Side-chain replacements in a nanobody modelled against a DUF1048 protein

The surface covered by the nanobody is mostly helical, with exposed aromatic rings lying among lysines, and is bordered by loops that offer methionine, leucine and serine. It belongs to a DUF1048 domain-containing protein from Lactobacillaceae, and the sequence shown may be one domain of that protein. None of these binders has been made or assayed, and all structures and effects on binding are predictions.

Target sequence: MTDIKNSIHNMLADKKRYKQFLKDTQALPVPYAETVNALTKYIWNFAGSGAAMEVLEEVLHIFQESSVENVSVRQIVGEDPVEFAENIMAQYPEQLWLIKYRNRLRQKVAEAEKL

Starting nanobody (VHH), 125 residues: QVQLVESGGGVVQPGRSLRLSCAASGSTSSINAMGWYRQAPGKQRELVASISRVGGPTNYADSVKGRFTISRDNSKNTMYLQMNSLKPEDTAVYYCYAFRMDPGDDGPGELYDYWGQGTQVTVSS

The predicted pose of the binder on its target:
Amino acid sequence: MTDIKNSIHNMLADKKRYKQFLKDTQALPVPYAETVNALTKYIWNFAGSGAAMEVLEEVLHIFQESSVENVSVRQIVGEDPVEFAENIMAQYPEQLWLIKYRNRLRQKVAEAEKL
Amino acid sequence: QVQLVESGGGVVQPGRSLRLSCAASGSTSSINAMGWYRQAPGKQRELVASISRVGGPTNYADSVKGRFTISRDNSKNTMYLQMNSLKPEDTAVYYCYAFRMDPGDDGPGELYDYWGQGTQVTVSS
């Protein structure tokens, strides 16, 4: 009953998640924190009404684990940090307007083909 | 910068209705979500209802479910709270609230909270 209904997102949950995300990012060693900040700004351009917190949390967890294991920023993101970011974003179509509109375009053209 | 201005409060009898409005101005496209809080004398401010910027899920406190409806008119940058079947327990100052999560320009991101001045709702016979 109440457990099933808790799947609905609310504004306080996103705010709390973002506050924690910011705190945890600032706790990273500087090169990692600055990289996460840059990725956050990039990803923000693709978020719909929210902050795409699932995407941002995935990025943070990757950097947290990698910093502990002494994996360098270059090893994490590879040659193209844009490709790194977009590979993660592709896993979260419900959170990103770009993926949503790509799917909408596919759907509308398929519908038009039947007219 | 975001400014929030409430209106629609007043004194009504139990069982009656009121509609609160919150007009938002300034950089409103950056707001992530809006909502209503209320604070009765001697009590902590509590969330009543919330709505996302682009018509996402709405949320209600258990005490108001089925009686209150939050809605939004994007063409007017205005949020509404329709309050039906009002009870004396609903007496409080009602605050319009919004927040913005910002990724930052040259550094870490930030959170911004915006509050209206509040509007009094009094439900009494």
């Amino acid at each position: 009953m109440t457990d099933i209904k808790n799947s609905i997102h609310n504004m306080l949950a996103d705010k709390k998640r973002y506050k924690q995300f910011l705190k945890d990012t600032q706790a990273l060693p500087v090169p990692y924190a600055e990289t996460v900040n840059a990725l956050t700004k990039y990803i923000w351009n693709f978020a719909g009404s929210g902050a795409a917190m699932e995407v941002l949390e995935e990025v943070l967890h990757i950097f947290q684990e990698s910093s502990v294991e002494n994996v360098s920023v270059r090893q994490i993101v590879g040659e193209d940090p844009v490709e790194f970011a977009e590979n993660i974003m592709a896993q979260y179509p419900e959170q990103l307007w770009l993926i949503k509109y790509r799917n909408r375009l596919r759907q509308k053209v398929a519908e038009a083909e039947k007219l | 910068q975001v400014q929030l201005v409430e209106s629609g409060g007043g004194v009504v009898q139990p069982g009656r209705s009121l509609r609160l409005s919150c007009a938002a101005s300034g950089s409103t496209s950056s707001i992530n979500a809006m909502g209503w809080y209320r604070q009765a004398p001697g009590k902590q401010r509590e969330l009543v209802a919330s709505i996302s910027r682009v018509g996402g899920p709405t949320n209600y406190a258990d005490s108001v479910k089925g009686r209150f409806t939050i809605s939004r008119d994007n063409s007017k940058n205005t949020m509404y709270l329709q309050m039906n079947s009002l009870k004396p327990e609903d007496t409080a100052v009602y605050y319009c609230y919004a927040f913005r999560m910002d990724p930052g320009d040259d550094g870490p991101g930030e959170l911004y909270d915006y509050w209206g001045q509040g509007t009094q709702v009094t439900v009494s016979s």

Numbering is sequential along each chain and follows no antibody convention. Most of the starting interface comes from the binder's CDR3, which lies against target M11, D14, K15, Y18, K19, K41 and W44. CDR1, CDR2 and framework L47 meet the target's loops. Replacements are always in the binder, and each trial is made from and compared with the baseline, the best design up to that point.

Trial 1 makes G104→D in CDR3, where the glycine only grazes target K41. Predicted binding is greatly reduced, and the model cannot place the binder with confidence. An acid beside a lysine looks favorable, but glycine allows backbone angles that other residues resist, and the loop may need that freedom here.

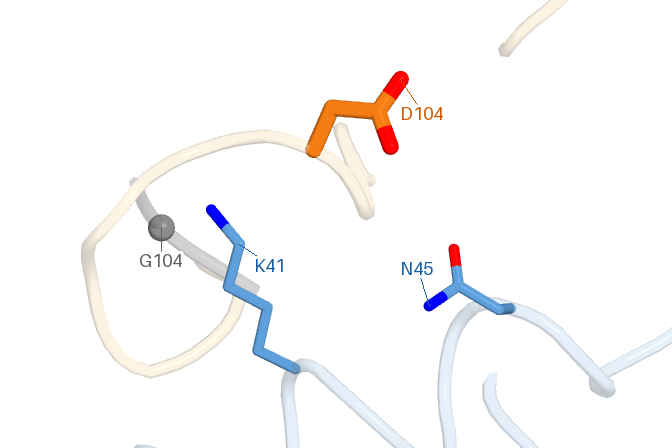
G104→D, overlaid on the baseline pose near target K41 and N45, with the old side chain gray, the new one orange and target residues blue. Each close-up shows one of several predicted models, with close polar atoms joined by dashes; the description keeps to bonds found in a majority of the models.

Trial 2 tests N32→L in CDR1, at an asparagine in marginal contact with target S49. The variant is much less likely to bind, by the model, and has no reliable pose. A bulkier, purely hydrophobic side chain may be a poor partner for this polar part of the target's loop.

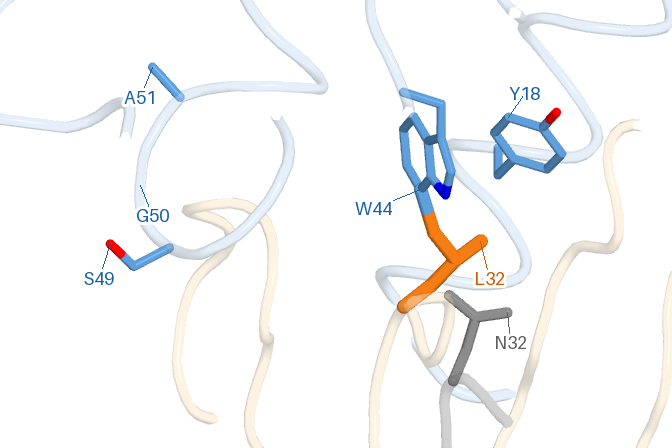
N32→L with target Y18, W44 and S49.

Trial 3 combines P103→T, E110→V and L111→D in CDR3. P103 rests on target W44, E110 brushes Y18 and L22, and L111 lies against K15, Y18 and K19. The set is predicted to impair binding severely, leaving the pose uncertain. Aspartate could pair with the lysines but would give up leucine's packing on their hydrocarbon stems, although this cost cannot be separated from the other replacements.

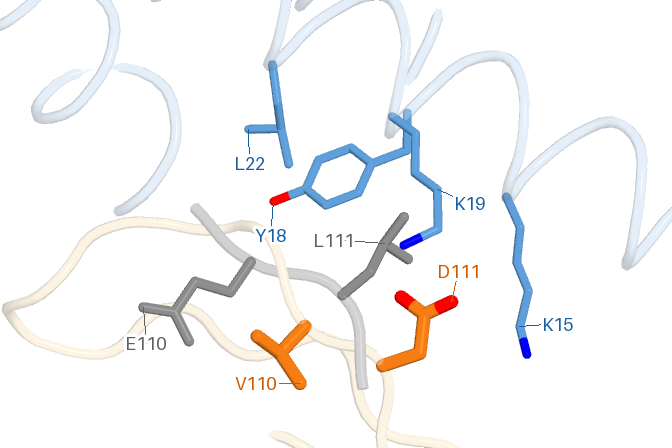
L111→D and E110→V with target K15, Y18, K19 and L22.

Trial 4 introduces S52→P in CDR2, where the serine lightly touches target S49. Predicted binding is improved, and the variant becomes the baseline. The proline itself only grazes target M11. Elsewhere, binder N32 gains packing on M11 and F99 on L12, while S50 loses its packing on M11 and L111 its packing on Y18. Proline restricts the backbone, so it may help by settling CDR2 and shifting how neighboring residues meet the target.

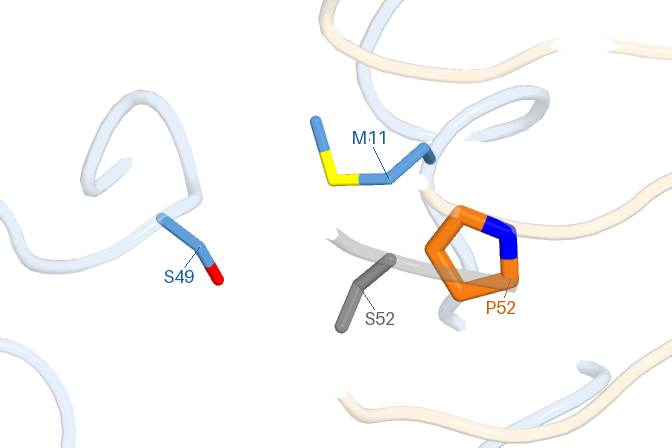
S52→P with target M11 and S49.

Trial 5 makes F99→L in CDR3, at a ring that sits against target M11, L12 and K15. The variant is inferior by the score and is not kept. It adopts a different pose, in which leucine makes only faint contact with M11 and K15. The smaller side chain probably cannot span this patch as a flat aromatic ring does.

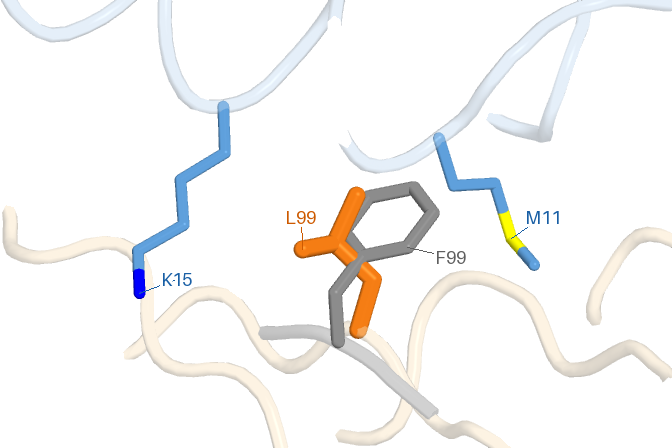
F99→L with target M11 and K15, the earlier binder overlaid on the variant's pose.

In trial 6, Y97→R replaces a tyrosine at the base of CDR3 that hydrogen-bonds to target K15. The model finds this variant far less likely to bind and gives it no dependable placement. Arginine is a poor hydrogen-bond acceptor and brings positive charge toward the lysine, so it likely exchanges an attraction for a repulsion.

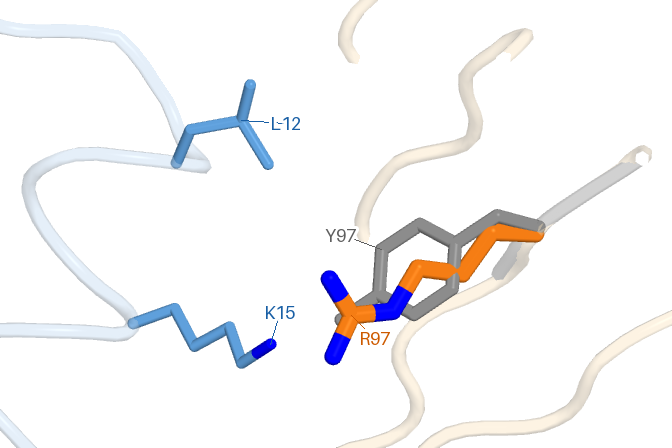
Y97→R, overlaid on the baseline pose, with target L12 and K15.

Trial 7 examines P108→V in CDR3, where the proline just reaches target Q26 and N37. Predicted binding is sharply reduced, and no convincing complex emerges. Such slight contacts do not explain the size of the loss. Possibly the short, branched valine disturbs the loop without extending far enough to gain packing in return.

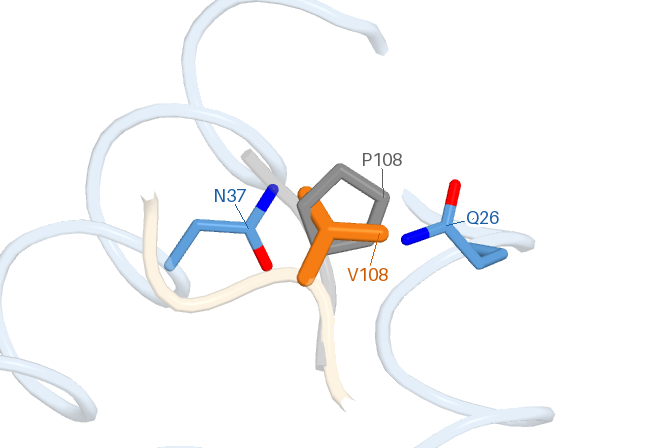
P108→V with target Q26 and N37.

Trial 8 applies P103→G to the CDR3 proline that rests on target W44. This replacement is predicted to impair binding greatly, and the pose becomes unreliable. Proline's ring fits well against aromatic faces and also stiffens the backbone. Glycine supplies neither property, and either loss could account for the result.

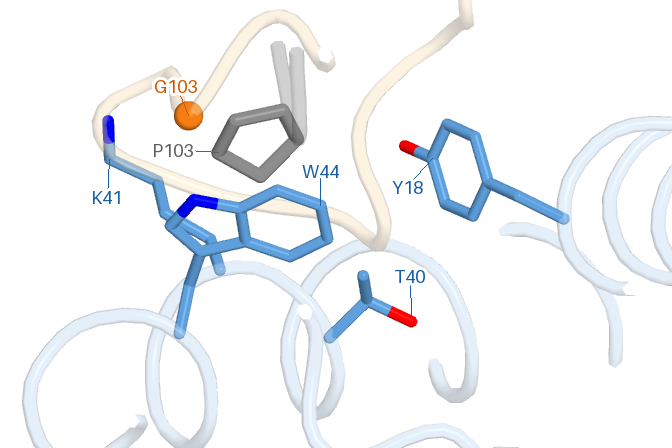
P103→G, overlaid on the baseline pose, with target Y18, K41 and W44.

Trial 9 brings together N32→F in CDR1, G56→N and T58→D in CDR2, and E110→L in CDR3. In the baseline, N32 lies against target M11 and E110 skims Y18 and L22, while G56 and T58 have no stable partner. The combination is far inferior by the score, with no trustworthy pose. The cause is unresolved, though the result agrees with trial 2 in disfavoring hydrophobic bulk at binder position 32.

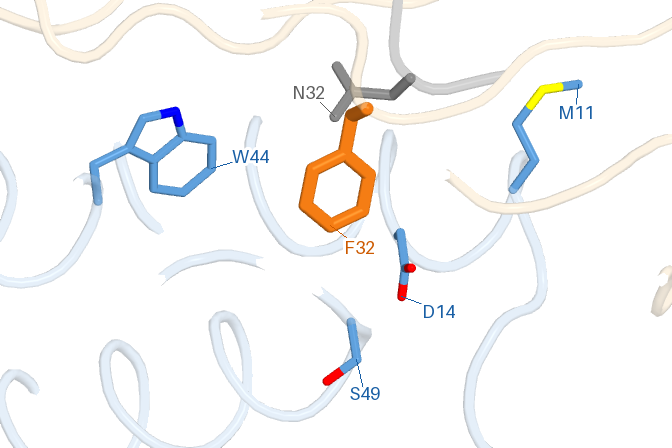
N32→F with target M11, D14, W44 and S49.

Trial 10 makes P103→L, again at the residue packed against target W44. Predicted binding is heavily reduced, and the binder's position is left undefined. Leucine offers ample hydrophobic surface, so the likely requirement is proline's compact shape or its hold on the backbone.

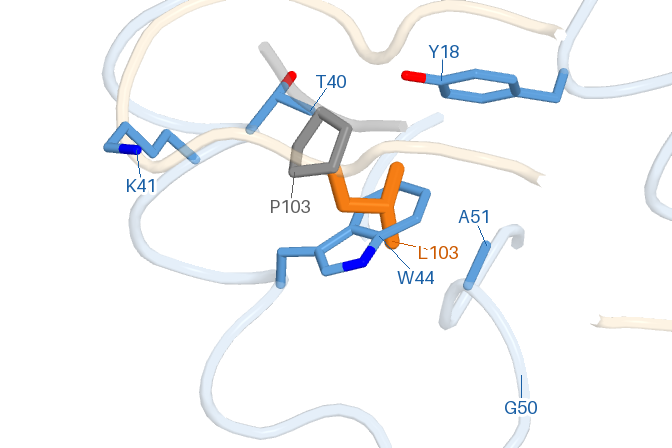
P103→L, overlaid on the baseline pose, with target Y18, K41 and W44.

Trial 11 joins P52→F, V54→I and P57→T in CDR2 with F99→Y in CDR3. P52 grazes target M11, V54 sits against S49, P57 has no lasting contact, and F99 covers M11, L12 and K15. The variant is much less likely to bind, by the model, and cannot be placed with any certainty. Removing two prolines, including the one that helped in trial 4, may loosen CDR2, but no individual replacement can be blamed.

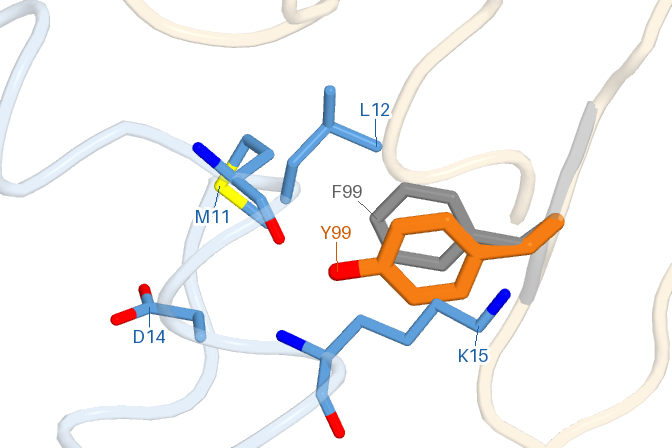
F99→Y, overlaid on the baseline pose, with target M11, L12, D14 and K15.

Trial 12 makes P103→F, D105→E and P108→E in CDR3. P103 lies on target W44, D105 forms a salt bridge with K41, and P108 is at the edge of Q26 and N37. Together the replacements are predicted to impair binding severely, and no firm pose is found. Glutamate preserves the charge at position 105, while losing P103 is damaging even alone and could be explanation enough.

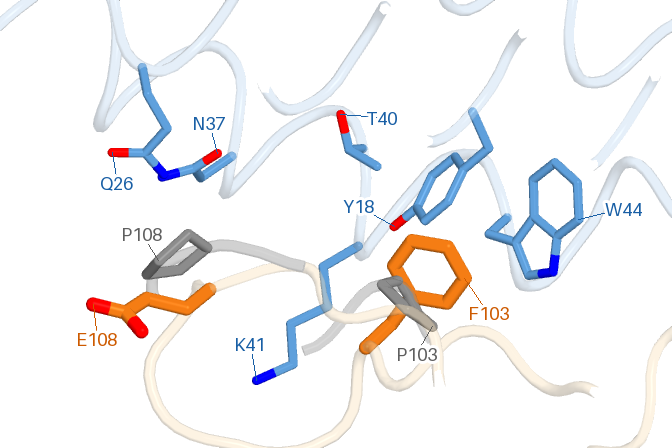
P103→F and P108→E with target Q26, N37, K41 and W44.

Trial 13 tests F99→W at the CDR3 ring that contacts target M11, L12 and K15. By the score the variant is far inferior, and its pose is not credible. The larger indole may overfill the site. With the leucine result, this suggests a preference for a side chain close to phenylalanine in size and shape.

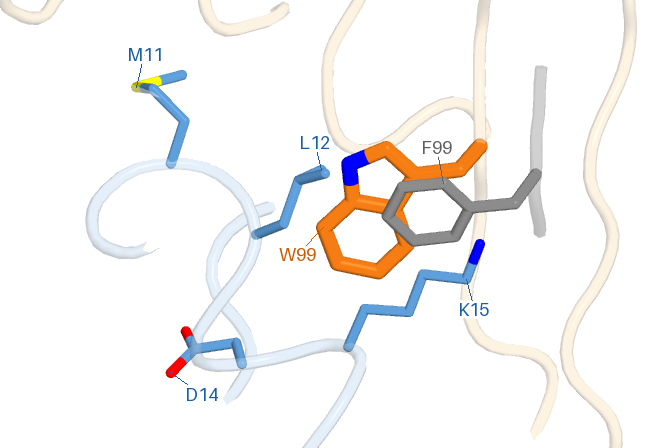
F99→W with target M11, L12, D14 and K15.

Trial 14 combines F99→Y, P108→F and L111→V in CDR3. F99 packs against target M11, L12 and K15, P108 lightly meets Q26 and N37, and L111 rests on K15 and K19. The variant is more likely to bind, by the model, and all three replacements pass into the baseline.

In a shifted pose, Y99 keeps the packing on target K15 and hydrogen-bonds to the backbone of M11. F108 spreads across target T25, Q26, A33 and N37, and V111 touches Y18 as well as K15 and K19. Binder L47 gains packing on I8 and M11, and S50 regains M11, while N32 leaves M11 and the salt bridge from D105 to K41 is lost. The broad contact of F108 is a plausible source of the gain, but it is not tested alone. The result also makes F99→Y a less likely cause of the loss in trial 11.

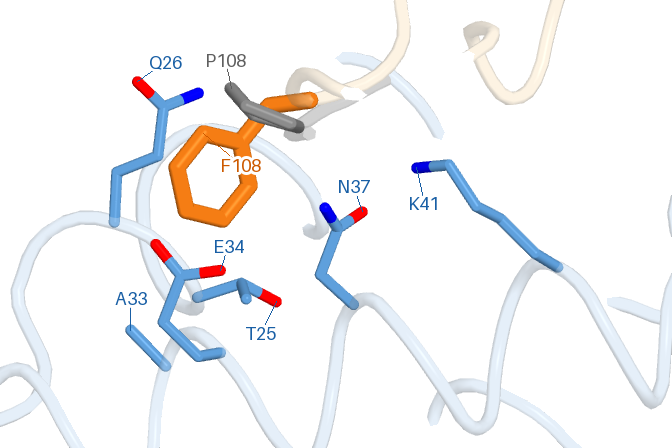
P108→F with target T25, Q26, A33, E34, N37 and K41.

Trial 15 introduces T28→I, N32→S and A33→G in CDR1, with R53→H in CDR2. N32 now hydrogen-bonds to the backbone of target S49, and the other three have no persistent contact. The set is predicted to improve binding and is carried forward whole. H53 grazes target S49, but none of the new CDR1 residues touches the target steadily. Binder L47 loses its packing on I8, and S50 its packing on M11. These contacts do not explain the gain, which may arise from loop shape or from removing an arginine near a lysine-rich surface.

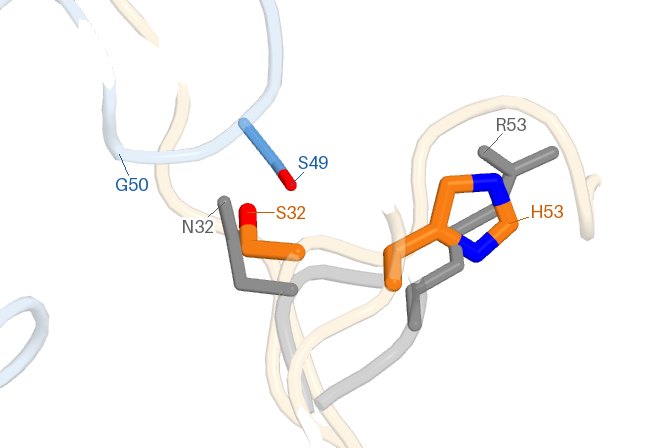
N32→S and R53→H with target S49 and G50.

Trial 16 makes S32→F in CDR1 along with Y97→R, P103→I and G109→M in CDR3. S32 has no stable contact, and G109 skims target Y18, L22 and N37. Y97 packs against L12 and hydrogen-bonds to K15, while P103 rests on W44 and hydrogen-bonds to K41 through its backbone. Predicted binding is greatly reduced, with no well-defined pose, and the baseline stands. Y97→R and loss of P103 are each damaging alone in earlier trials, so the result says little about the other two replacements.

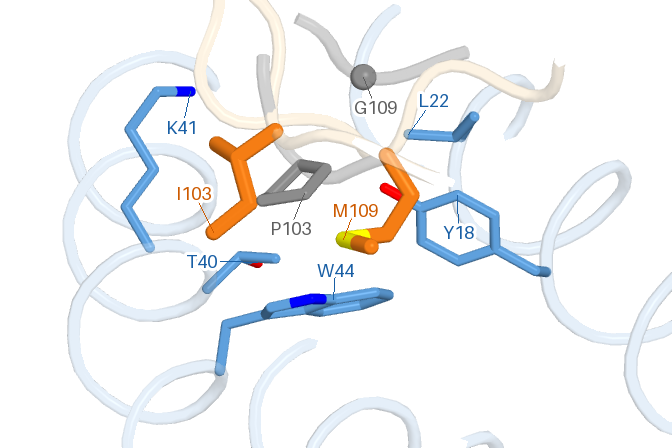
G109→M and P103→I, overlaid on the baseline pose, with target Y18, L22, K41 and W44.

The best design overall is that of trial 15, which carries T28→I, N32→S, A33→G, S52→P, R53→H, F99→Y, P108→F and L111→V. Its predicted binding is greatly improved over the start, and its interface is modelled with confidence.

Final nanobody sequence: QVQLVESGGGVVQPGRSLRLSCAASGSISSISGMGWYRQAPGKQRELVASIPHVGGPTNYADSVKGRFTISRDNSKNTMYLQMNSLKPEDTAVYYCYAYRMDPGDDGFGEVYDYWGQGTQVTVSS

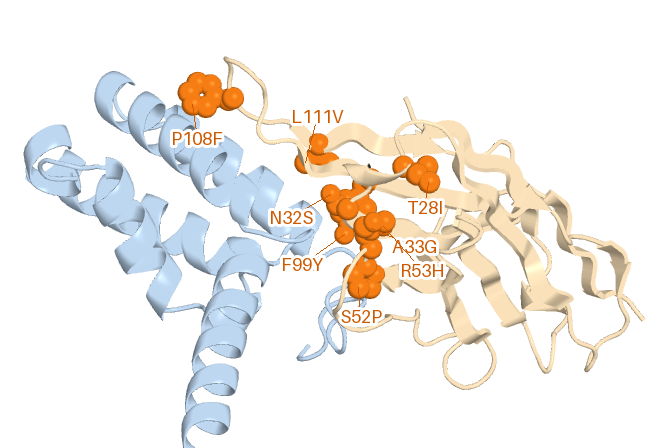
The whole final complex, with the target pale blue, the binder pale orange and side chains that differ from the start as orange spheres.

The predictions favor a binder that surrounds target K15 with complementary chemistry: tyrosine at 97 for a hydrogen bond, aspartate at 113 for a salt bridge, and a single aromatic ring at 99 with a modest hydrophobic residue at 111 for packing. Binder Y97 and Y99 also cover target L12, while L47 and N59 meet M11. Binder M101 lies across target D14, Y18 and W44, and proline at 103 rests on W44. Phenylalanine at 108 reaches the helical patch from target T25 to N37, and backbone hydrogen bonds run from binder D102 to Y18, P103 to K41, and G107 to N37 and K41. Among these positions, 47, 59, 101, 102, 107 and 113 are never varied, so their importance is inferred from contacts alone.

The predictions also favor proline at binder position 52 and glycine at 104, and they accommodate a small polar residue at 32. They disfavor every tested replacement of P103, arginine at 97, leucine or tryptophan at 99, valine at 108, aspartate at 104 and hydrophobic bulk at 32.